The target was the glutathione binding-like protein of Streptococcus pyogenes.

Target sequence: MAESRFNEIMDFLTGDFPLVFRPMYNPHRYTISQDNQALEKVKQASYKRMDIAMTHLDGLIGESGHVYRDQQTIADAYAYAMALWSQKTPKSYENYPHLAAFMAKMLEM

Starting minibinder sequence: MRPPTEEEKEELRRVIEEKIEALERSGASLEAVRRAVDELKERFSHNEFIKEALKLEFPPAKSAKLLFYLLEVFFRFVDDL

Predicted structure:
Amino acid sequence: MAESRFNEIMDFLTGDFPLVFRPMYNPHRYTISQDNQALEKVKQASYKRMDIAMTHLDGLIGESGHVYRDQQTIADAYAYAMALWSQKTPKSYENYPHLAAFMAKMLEM
Amino acid sequence: MRPPTEEEKEELRRVIEEKIEALERSGASLEAVRRAVDELKERFSHNEFIKEALKLEFPPAKSAKLLFYLLEVFFRFVDDL
């Protein structure tokens, strides 16, 4: 049961989460048109999905300060990396309270 | 600043994999992991996109365990660059 939950979290962090960021990070892959207006629309469409993903990650961390239970695992490193990527977006990790506290601790390590 | 080509990503992936395997064989002491990351940054210093990605992904760290995890994470996300 615990292994199944960990696998679910890892599937989110390694699959679902990065897929949401790809259109923002590399919009050229998501439109036939290469003009600036089309590229910006691709980015704008991704921001709502990014907020959903970031909100979910914030909830996974919660008060414990870790992604999985009360333990430092590789899931924390994935969360850290994904949060760093959010610095390129309009709503960075600093706007999600548990994730912000988590990142403050991680950056001091 | 343009995304890296598939050839650039393949080279980055191969070099990172070599470093992970070497660290697994020799132990992932803090100094060894720091050196691996520094060598990675130096090797790709001429590619601005990869350079910025490495700078973002690998801030200074005092934990060998965390830094090694970050190296594994970056390895898995190379294709997303």
């Amino acid at each position: 049961m615990a292994e199944s939950r960990f696998n679910e979290i890892m599937d989110f962090l390694t699959g679902d989460f990065p897929l949401v960021f790809r259109p923002m990070y590399n919009p050229h892959r998501y439109t036939i048109s290469q003009d600036n207006q089309a590229l910006e629309k691709v980015k704008q469409a991704s921001y709502k999905r990014m907020d959903i993903a970031m909100t979910h990650l914030d909830g996974l961390i919660g008060e414990s300060g870790h992604v999985y239970r009360d333990q430092q695992t590789i899931a924390d490193a994935y969360a850290y990396a994904m949060a760093l990527w959010s610095q390129k977006t309009p709503k960075s990790y600093e706007n999600y309270p548990h994730l912000a506290a988590f990142m403050a601790k991680m950056l001091e390590m | 600043m343009r995304p890296p080509t598939e050839e650039e990503k393949e080279e980055l992936r191969r070099v990172i994999e070599e470093k992970i395997e070497a660290l697994e064989r020799s132990g992932a002491s803090l100094e060894a992991v720091r050196r691996a990351v520094d060598e990675l940054k130096e090797r790709f210093s001429h590619n601005e996109f990869i350079k910025e990605a490495l700078k973002l992904e690998f801030p200074p760290a005092k934990s060998a365990k965390l830094l090694f995890y970050l190296l594994e994470v970056f390895f898995r996300f190379v294709d997303d660059l």

Every structure and every effect on binding described here was computed rather than measured.

The first mutant combined Leu66Val and Leu81Ile in the binder, and predicted affinity fell relative to the starting design, which remained the parent sequence. Leu66, in binder helix 4, had rested against target Met106 and Met109, while the terminal Leu81 had only grazed target Tyr25 and Asn26. The mutant could not be placed reliably on the target. Valine may have been too short to reach the methionines, but the effects of the two replacements could not be separated.

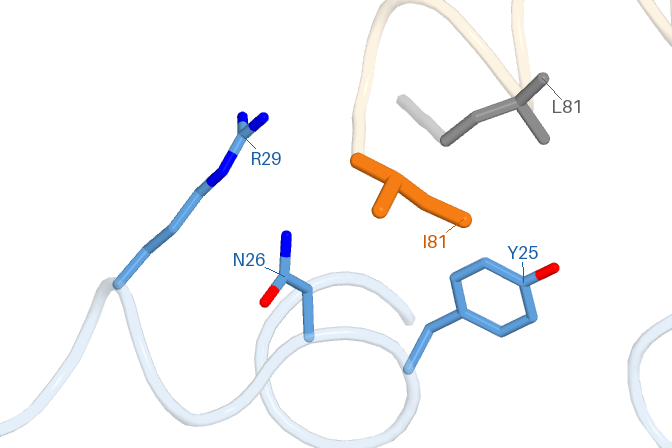
Leu81Ile is overlaid on the parent pose near target Tyr25, Asn26 and Arg29, with the old side chain gray, the new one orange and target residues blue. Throughout, dashed lines are the polar contacts of just the one model drawn; the text follows the consensus of the predictions, so the two can differ.

Leu81His alone also lowered predicted affinity and was discarded. No dependable binding mode emerged for the histidine mutant. A polar ring may have suited the end of the chain less well than leucine, although the faint original contacts with target Tyr25 and Asn26 did little to explain the loss.

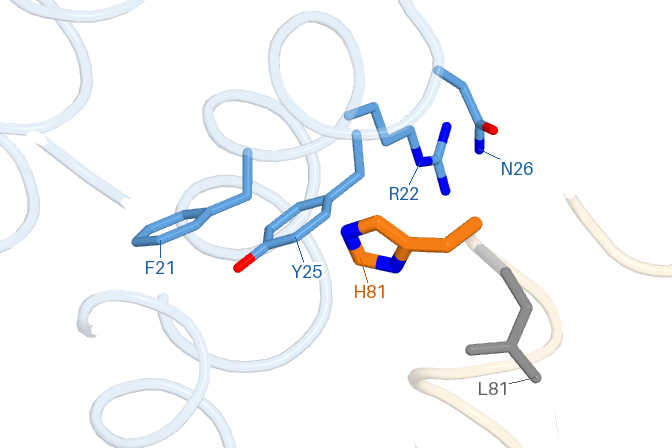
Leu81His is shown with target Phe21, Arg22, Tyr25 and Asn26.

With Ala61Met, in the loop between binder helices 3 and 4, predicted affinity rose, and this mutant became the parent sequence. Alanine had brushed target Met109, and methionine brushed both Met109 and Met106. Elsewhere, binder Asp80 stopped packing against target Arg22. A longer, flexible nonpolar side chain plausibly suited this methionine patch, though such light contacts offered only a partial explanation.

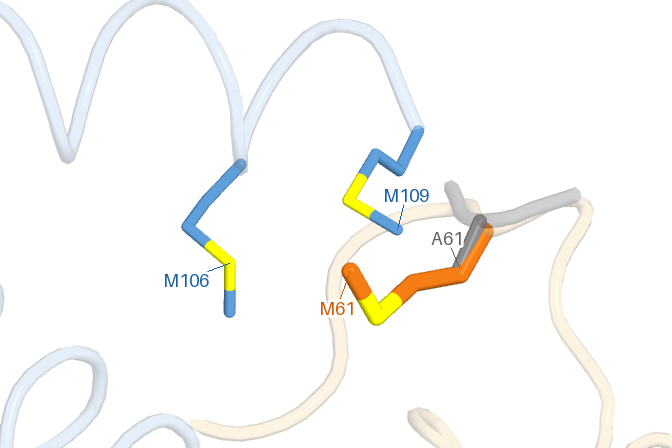
Ala61Met is shown beside target Met106 and Met109.

Glu57Phe with Leu81Tyr left predicted affinity essentially unchanged, and neither was kept. In binder helix 3, Glu57 had touched and hydrogen-bonded to target Trp85. Phenylalanine instead lay against target Tyr80, Ala81 and Leu84, with a backbone hydrogen bond to Tyr80. At the binder's terminus, Tyr81 traded a backbone hydrogen bond to target Asn26 for packing against Tyr25. The added nonpolar contact may have roughly offset the interactions given up.

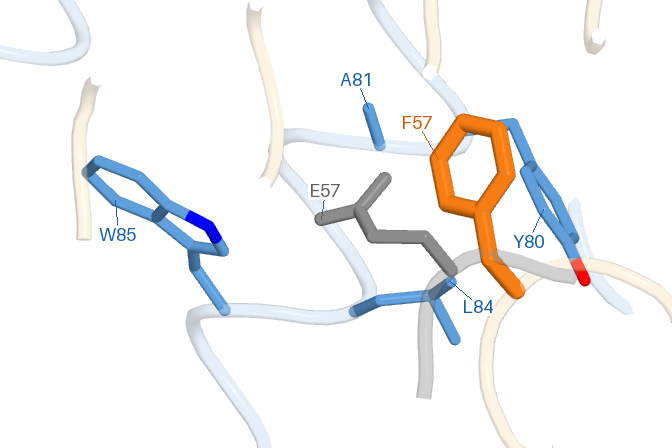
Glu57Phe is shown among target Tyr80, Ala81, Leu84 and Trp85.

Predicted affinity fell sharply with Arg76Pro, so the parent sequence stood. Arginine had leaned on target Tyr78 from binder helix 4, whereas the mutant had no credible docked arrangement. Proline lacks the amide hydrogen needed for helical hydrogen bonding, and it probably distorted the helix that presented much of the binding surface.

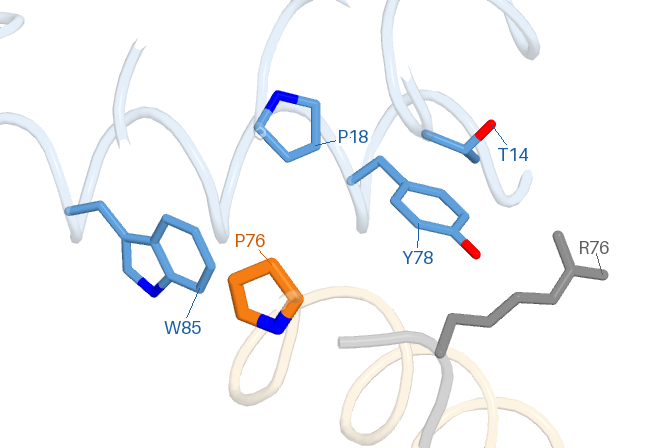
Arg76Pro is superimposed on the parent pose with target Thr14, Pro18, Tyr78 and Trp85.

The next mutant, Pro59Arg with Glu72Ile, raised predicted affinity, and both replacements were carried forward. In the binder loop, Pro59 had contacted target Tyr80, and arginine lay against target Leu84 instead. In helix 4, Glu72 had scarcely reached target Ile74, but isoleucine packed against it, a natural pairing of aliphatic groups. Binder Ala53 and Leu56 also gained contact with target Trp85, as did binder Leu66 with target Ala77. Broader nonpolar packing was a likely cause, though neither replacement could be credited alone.

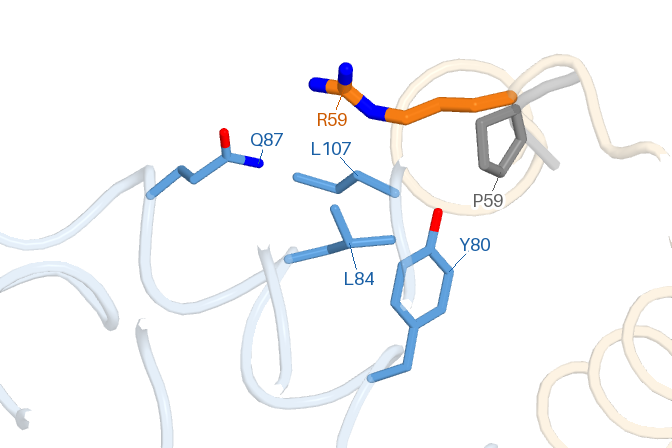
Pro59Arg is shown with target Tyr80, Leu84, Gln87 and Leu107.

Tyr69Phe and Val73Ala, both in binder helix 4, brought a steep fall in predicted affinity and were dropped. Phenylalanine kept the tyrosine's contacts with target Ile74 and Ala77 but lost Thr73. Valine had covered target Ala77 and Tyr78, whereas alanine reached only Tyr78, and binder Leu66 also parted from Ala77. A small target residue such as alanine leaves space for its partner to fill, so trimming the valine may have opened a gap. The missing tyrosine hydroxyl could also have contributed.

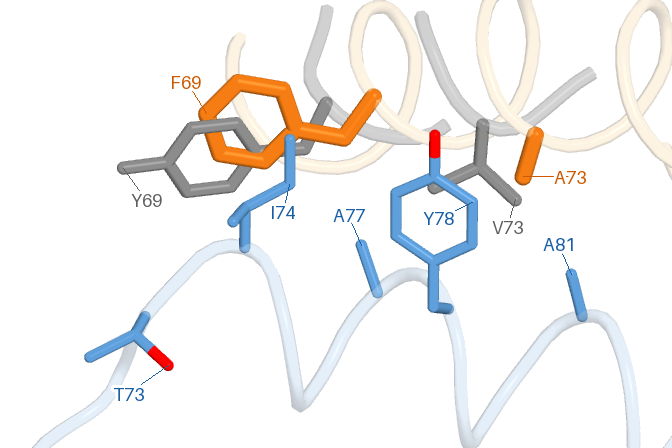
Tyr69Phe and Val73Ala are shown facing target Thr73, Ile74, Ala77, Tyr78 and Ala81.

When Met61Phe and Lys62Asp were introduced into the binder loop, predicted affinity fell far below that of the parent sequence, which was retained. Met61 had by then settled against target Tyr80, and the backbone of Lys62 had hydrogen-bonded to that of target Met109. The mutant's position on the target was uncertain. Either a rigid ring or a reversed charge could have disturbed the loop shape that supported these contacts.

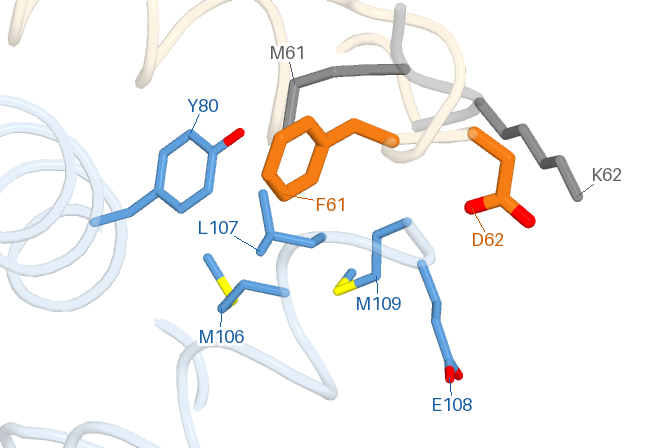
Met61Phe and Lys62Asp are overlaid on the parent pose near target Tyr80, Met106, Leu107, Glu108 and Met109.

Lys62Tyr together with Asp80Tyr lowered predicted affinity and was not adopted. Binder Tyr62 lost the backbone pairing with target Met109, but packed against target Tyr80 and Met109 and hydrogen-bonded to that tyrosine and to the Met106 backbone. At binder position 80, late in helix 4, tyrosine kept the contact with target Pro18 and added Leu19 and a hydrogen bond to the Thr14 backbone. Meanwhile, binder Ala53 and Leu56 left target Trp85, and binder Met61 left target Tyr80. The large rings may have made their new contacts at the expense of more useful ones.

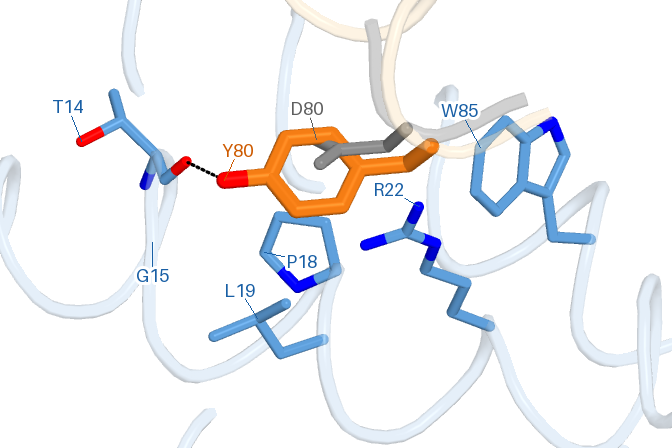
Asp80Tyr is shown with target Thr14, Gly15, Pro18, Leu19, Arg22 and Trp85.

A fall in predicted affinity followed the single replacement Ala53Trp, and alanine was kept. From binder helix 3, its methyl group had sat against target Trp85, whereas tryptophan found no lasting partner. Binder Phe77 gained contact with Trp85, but binder Leu81 lost it, and binder Arg76 separated from target Tyr78. The site apparently had room for a small side chain but not for an indole ring.

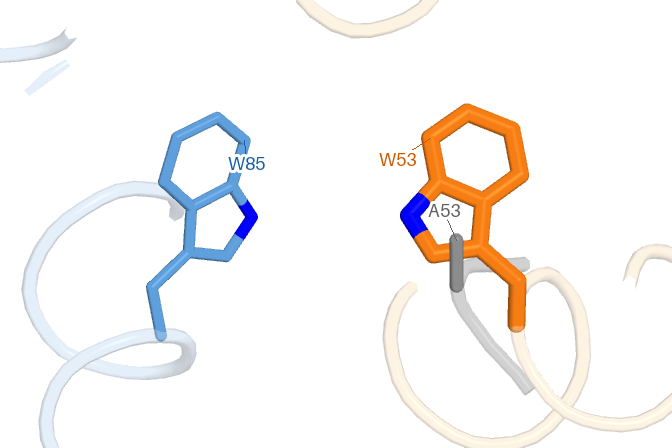
Ala53Trp is shown next to target Trp85.

For the mutant carrying Leu56Ile and Met61Val, predicted affinity fell, leaving the parent sequence unchanged. Leu56 in binder helix 3 had spanned target Leu84 and Trp85, but isoleucine held only Leu84. Met61 had packed against target Tyr80, while valine merely skimmed that residue and Met109. Binder Pro3 and Leu81 also lost their contacts with target Asn26 and Trp85, respectively. Both new side chains were still hydrophobic but branched close to the backbone, which suggested that shape and reach mattered.

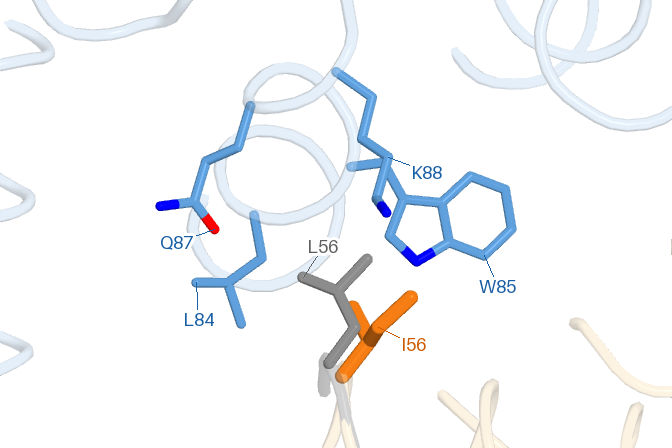
Leu56Ile is shown with target Leu84, Trp85, Gln87 and Lys88.

Combining Leu56Ile, Tyr69Glu and Arg76Pro caused a large fall in predicted affinity, and the mutant was set aside. The original residues had contacted, in turn, target Leu84 and Trp85, the patch of Thr73, Ile74 and Ala77, and Tyr78. No trustworthy complex was obtained afterwards. The helical proline had been very damaging alone and could have accounted for the result, so little was learned about glutamate at binder position 69.

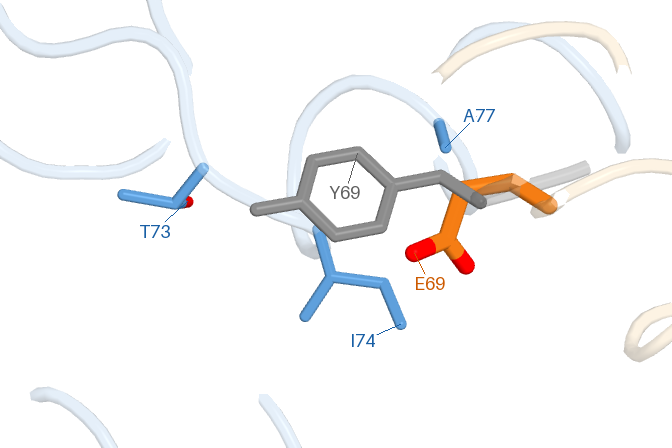
Tyr69Glu is superimposed on the parent pose beside target Thr73, Ile74 and Ala77.

Glu57Thr, Tyr69Gln and Asp80Ile together raised predicted affinity, and all three entered the parent sequence. Binder Thr57 exchanged packing against target Ala81 for a hydrogen bond to Trp85. Binder Gln69 kept target Ile74 and Ala77, lost Thr73 and hydrogen-bonded to Gln72. Where Asp80 had touched only target Pro18, isoleucine also engaged Phe21, Tyr25, Met82 and Trp85. Among other shifts, binder Phe74 reached target Trp85 and binder Arg59 reached target Leu107. Exchanging a carboxylate for hydrocarbon in a nonpolar patch was an appealing explanation, but no mutant isolated it.

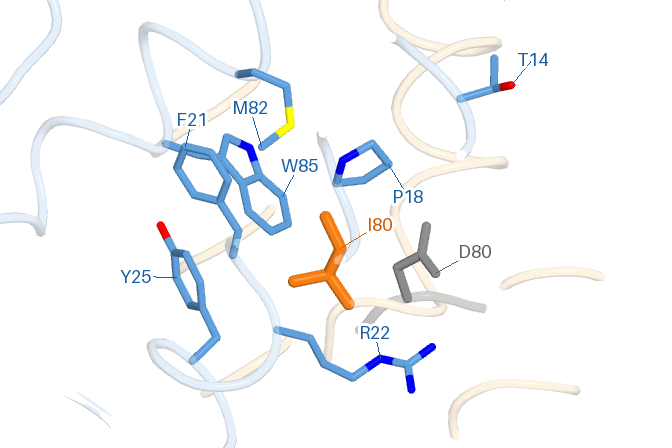
Asp80Ile is shown among target Thr14, Pro18, Phe21, Arg22, Tyr25, Met82 and Trp85.

Ile20Arg with Arg76Asp gave a further rise in predicted affinity and became the parent sequence. Position 20, in binder helix 1, had no persistent target contact before or after. Asp76 preserved the arginine's packing against target Tyr78 and added a hydrogen bond to it, although binder Phe77 lost Tyr78 and binder Ile80 lost target Met82. A carboxylate is a good acceptor for a tyrosine hydroxyl, which may explain the gain, but an indirect effect of Arg20 could not be excluded.

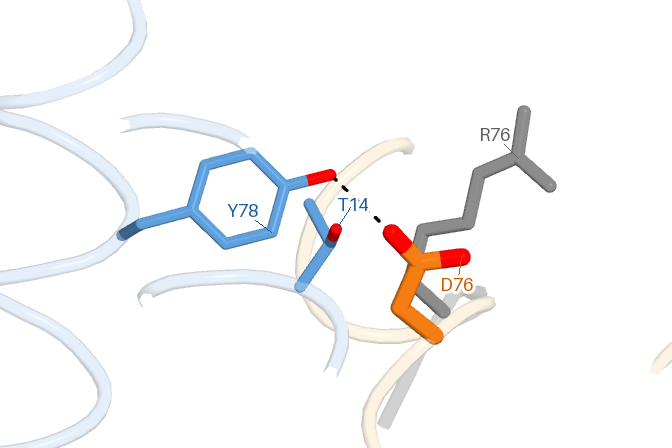
Arg76Asp is shown with target Thr14 and Tyr78.

With Arg59Met, Gln69Ile and Phe77Met, predicted affinity fell, and none was retained. Each replacement shed a partner. Binder Met59 kept target Leu84 but lost Leu107, and binder Ile69 kept target Ile74 but lost Ala77. In helix 4, Met77 held target Ala81, Met82 and Trp85 but no longer reached Pro18. Binder Ile72 also left target Ile74, while binder Ile80 regained target Met82. The new side chains, although all nonpolar, seemed to cover the surface less completely.

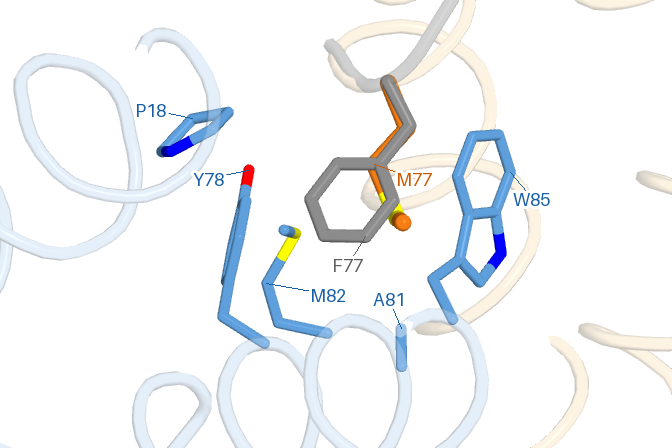
Phe77Met is shown with target Pro18, Tyr78, Ala81, Met82 and Trp85.

Asn47Ser and Phe49Ile sent predicted affinity sharply down and were rejected. Asn47, in the loop before binder helix 3, had made no stable target contact, and Phe49, within that helix, had only grazed target Tyr25. The mutant yielded no well-defined complex. These sparse contacts did not explain so large a loss, which may have arisen in the binder's own fold.

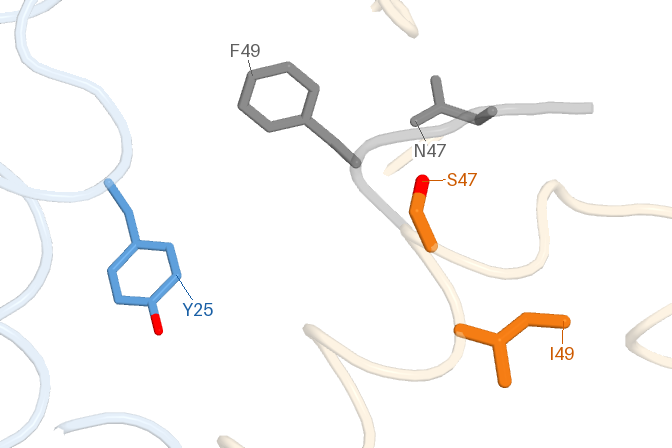
Phe49Ile and Asn47Ser are overlaid on the parent pose with target Tyr25.

The best design was therefore the parent sequence carrying Ile20Arg, Glu57Thr, Pro59Arg, Ala61Met, Tyr69Gln, Glu72Ile, Arg76Asp and Asp80Ile. Its predicted affinity was far above that of the starting design, and its interface was modelled with confidence.

Final sequence: MRPPTEEEKEELRRVIEEKREALERSGASLEAVRRAVDELKERFSHNEFIKEALKLTFRPMKSAKLLFQLLIVFFDFVDIL

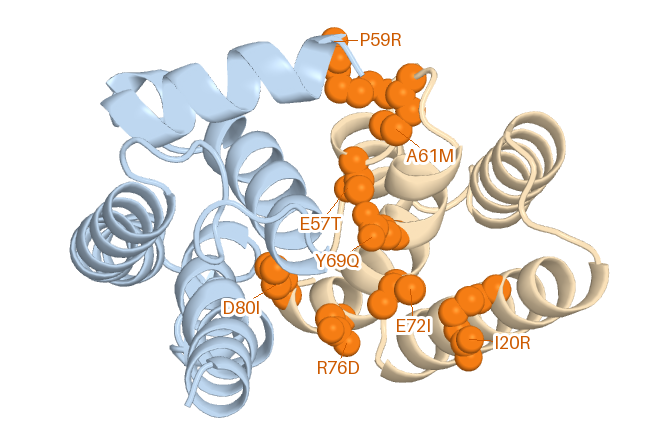
The whole final complex is shown with the target pale blue, the binder pale orange and the side chains that differ from the start as orange spheres.

Against this target, the predictions favored a closely fitted, mostly nonpolar face on binder helix 4. Leu66, Leu70, Ile72 and Val73 covered the target surface formed by Ile74, Ala77, Tyr78, Tyr80, Met106 and Met109. The binder's aromatic Phe74 and Phe77 and aliphatic Ile80 gathered around target Trp85, with the latter two extending to Pro18. Helix 3 met the same tryptophan with a small residue at position 53, leucine at 56 and a hydrogen-bonding threonine at 57. In the connecting loop, the favored residues were the long, flexible Arg59 and Met61, while the backbone at positions 62 and 63 paired with target Met109. Polar side chains also had a place: binder Gln69 lay over target Ile74 and Ala77, binder Asp76 hydrogen-bonded to target Tyr78, and binder Glu6 and Asp79 formed salt bridges with target Arg29 and Arg22, respectively.

On the evidence of single replacements, the predictions disfavored proline at position 76 of helix 4, a bulky tryptophan at 53 and histidine at 81. Less certainly, because the changes came in combination, they argued against shortening binder Leu66 or Val73, placing beta-branched residues at 56 or 61, and replacing Asn47, Phe49, Lys62 or Phe77. Added hydrophobic surface tended to be favored where it extended the existing packing, and disfavored where it displaced helix 3 contacts with target Trp85.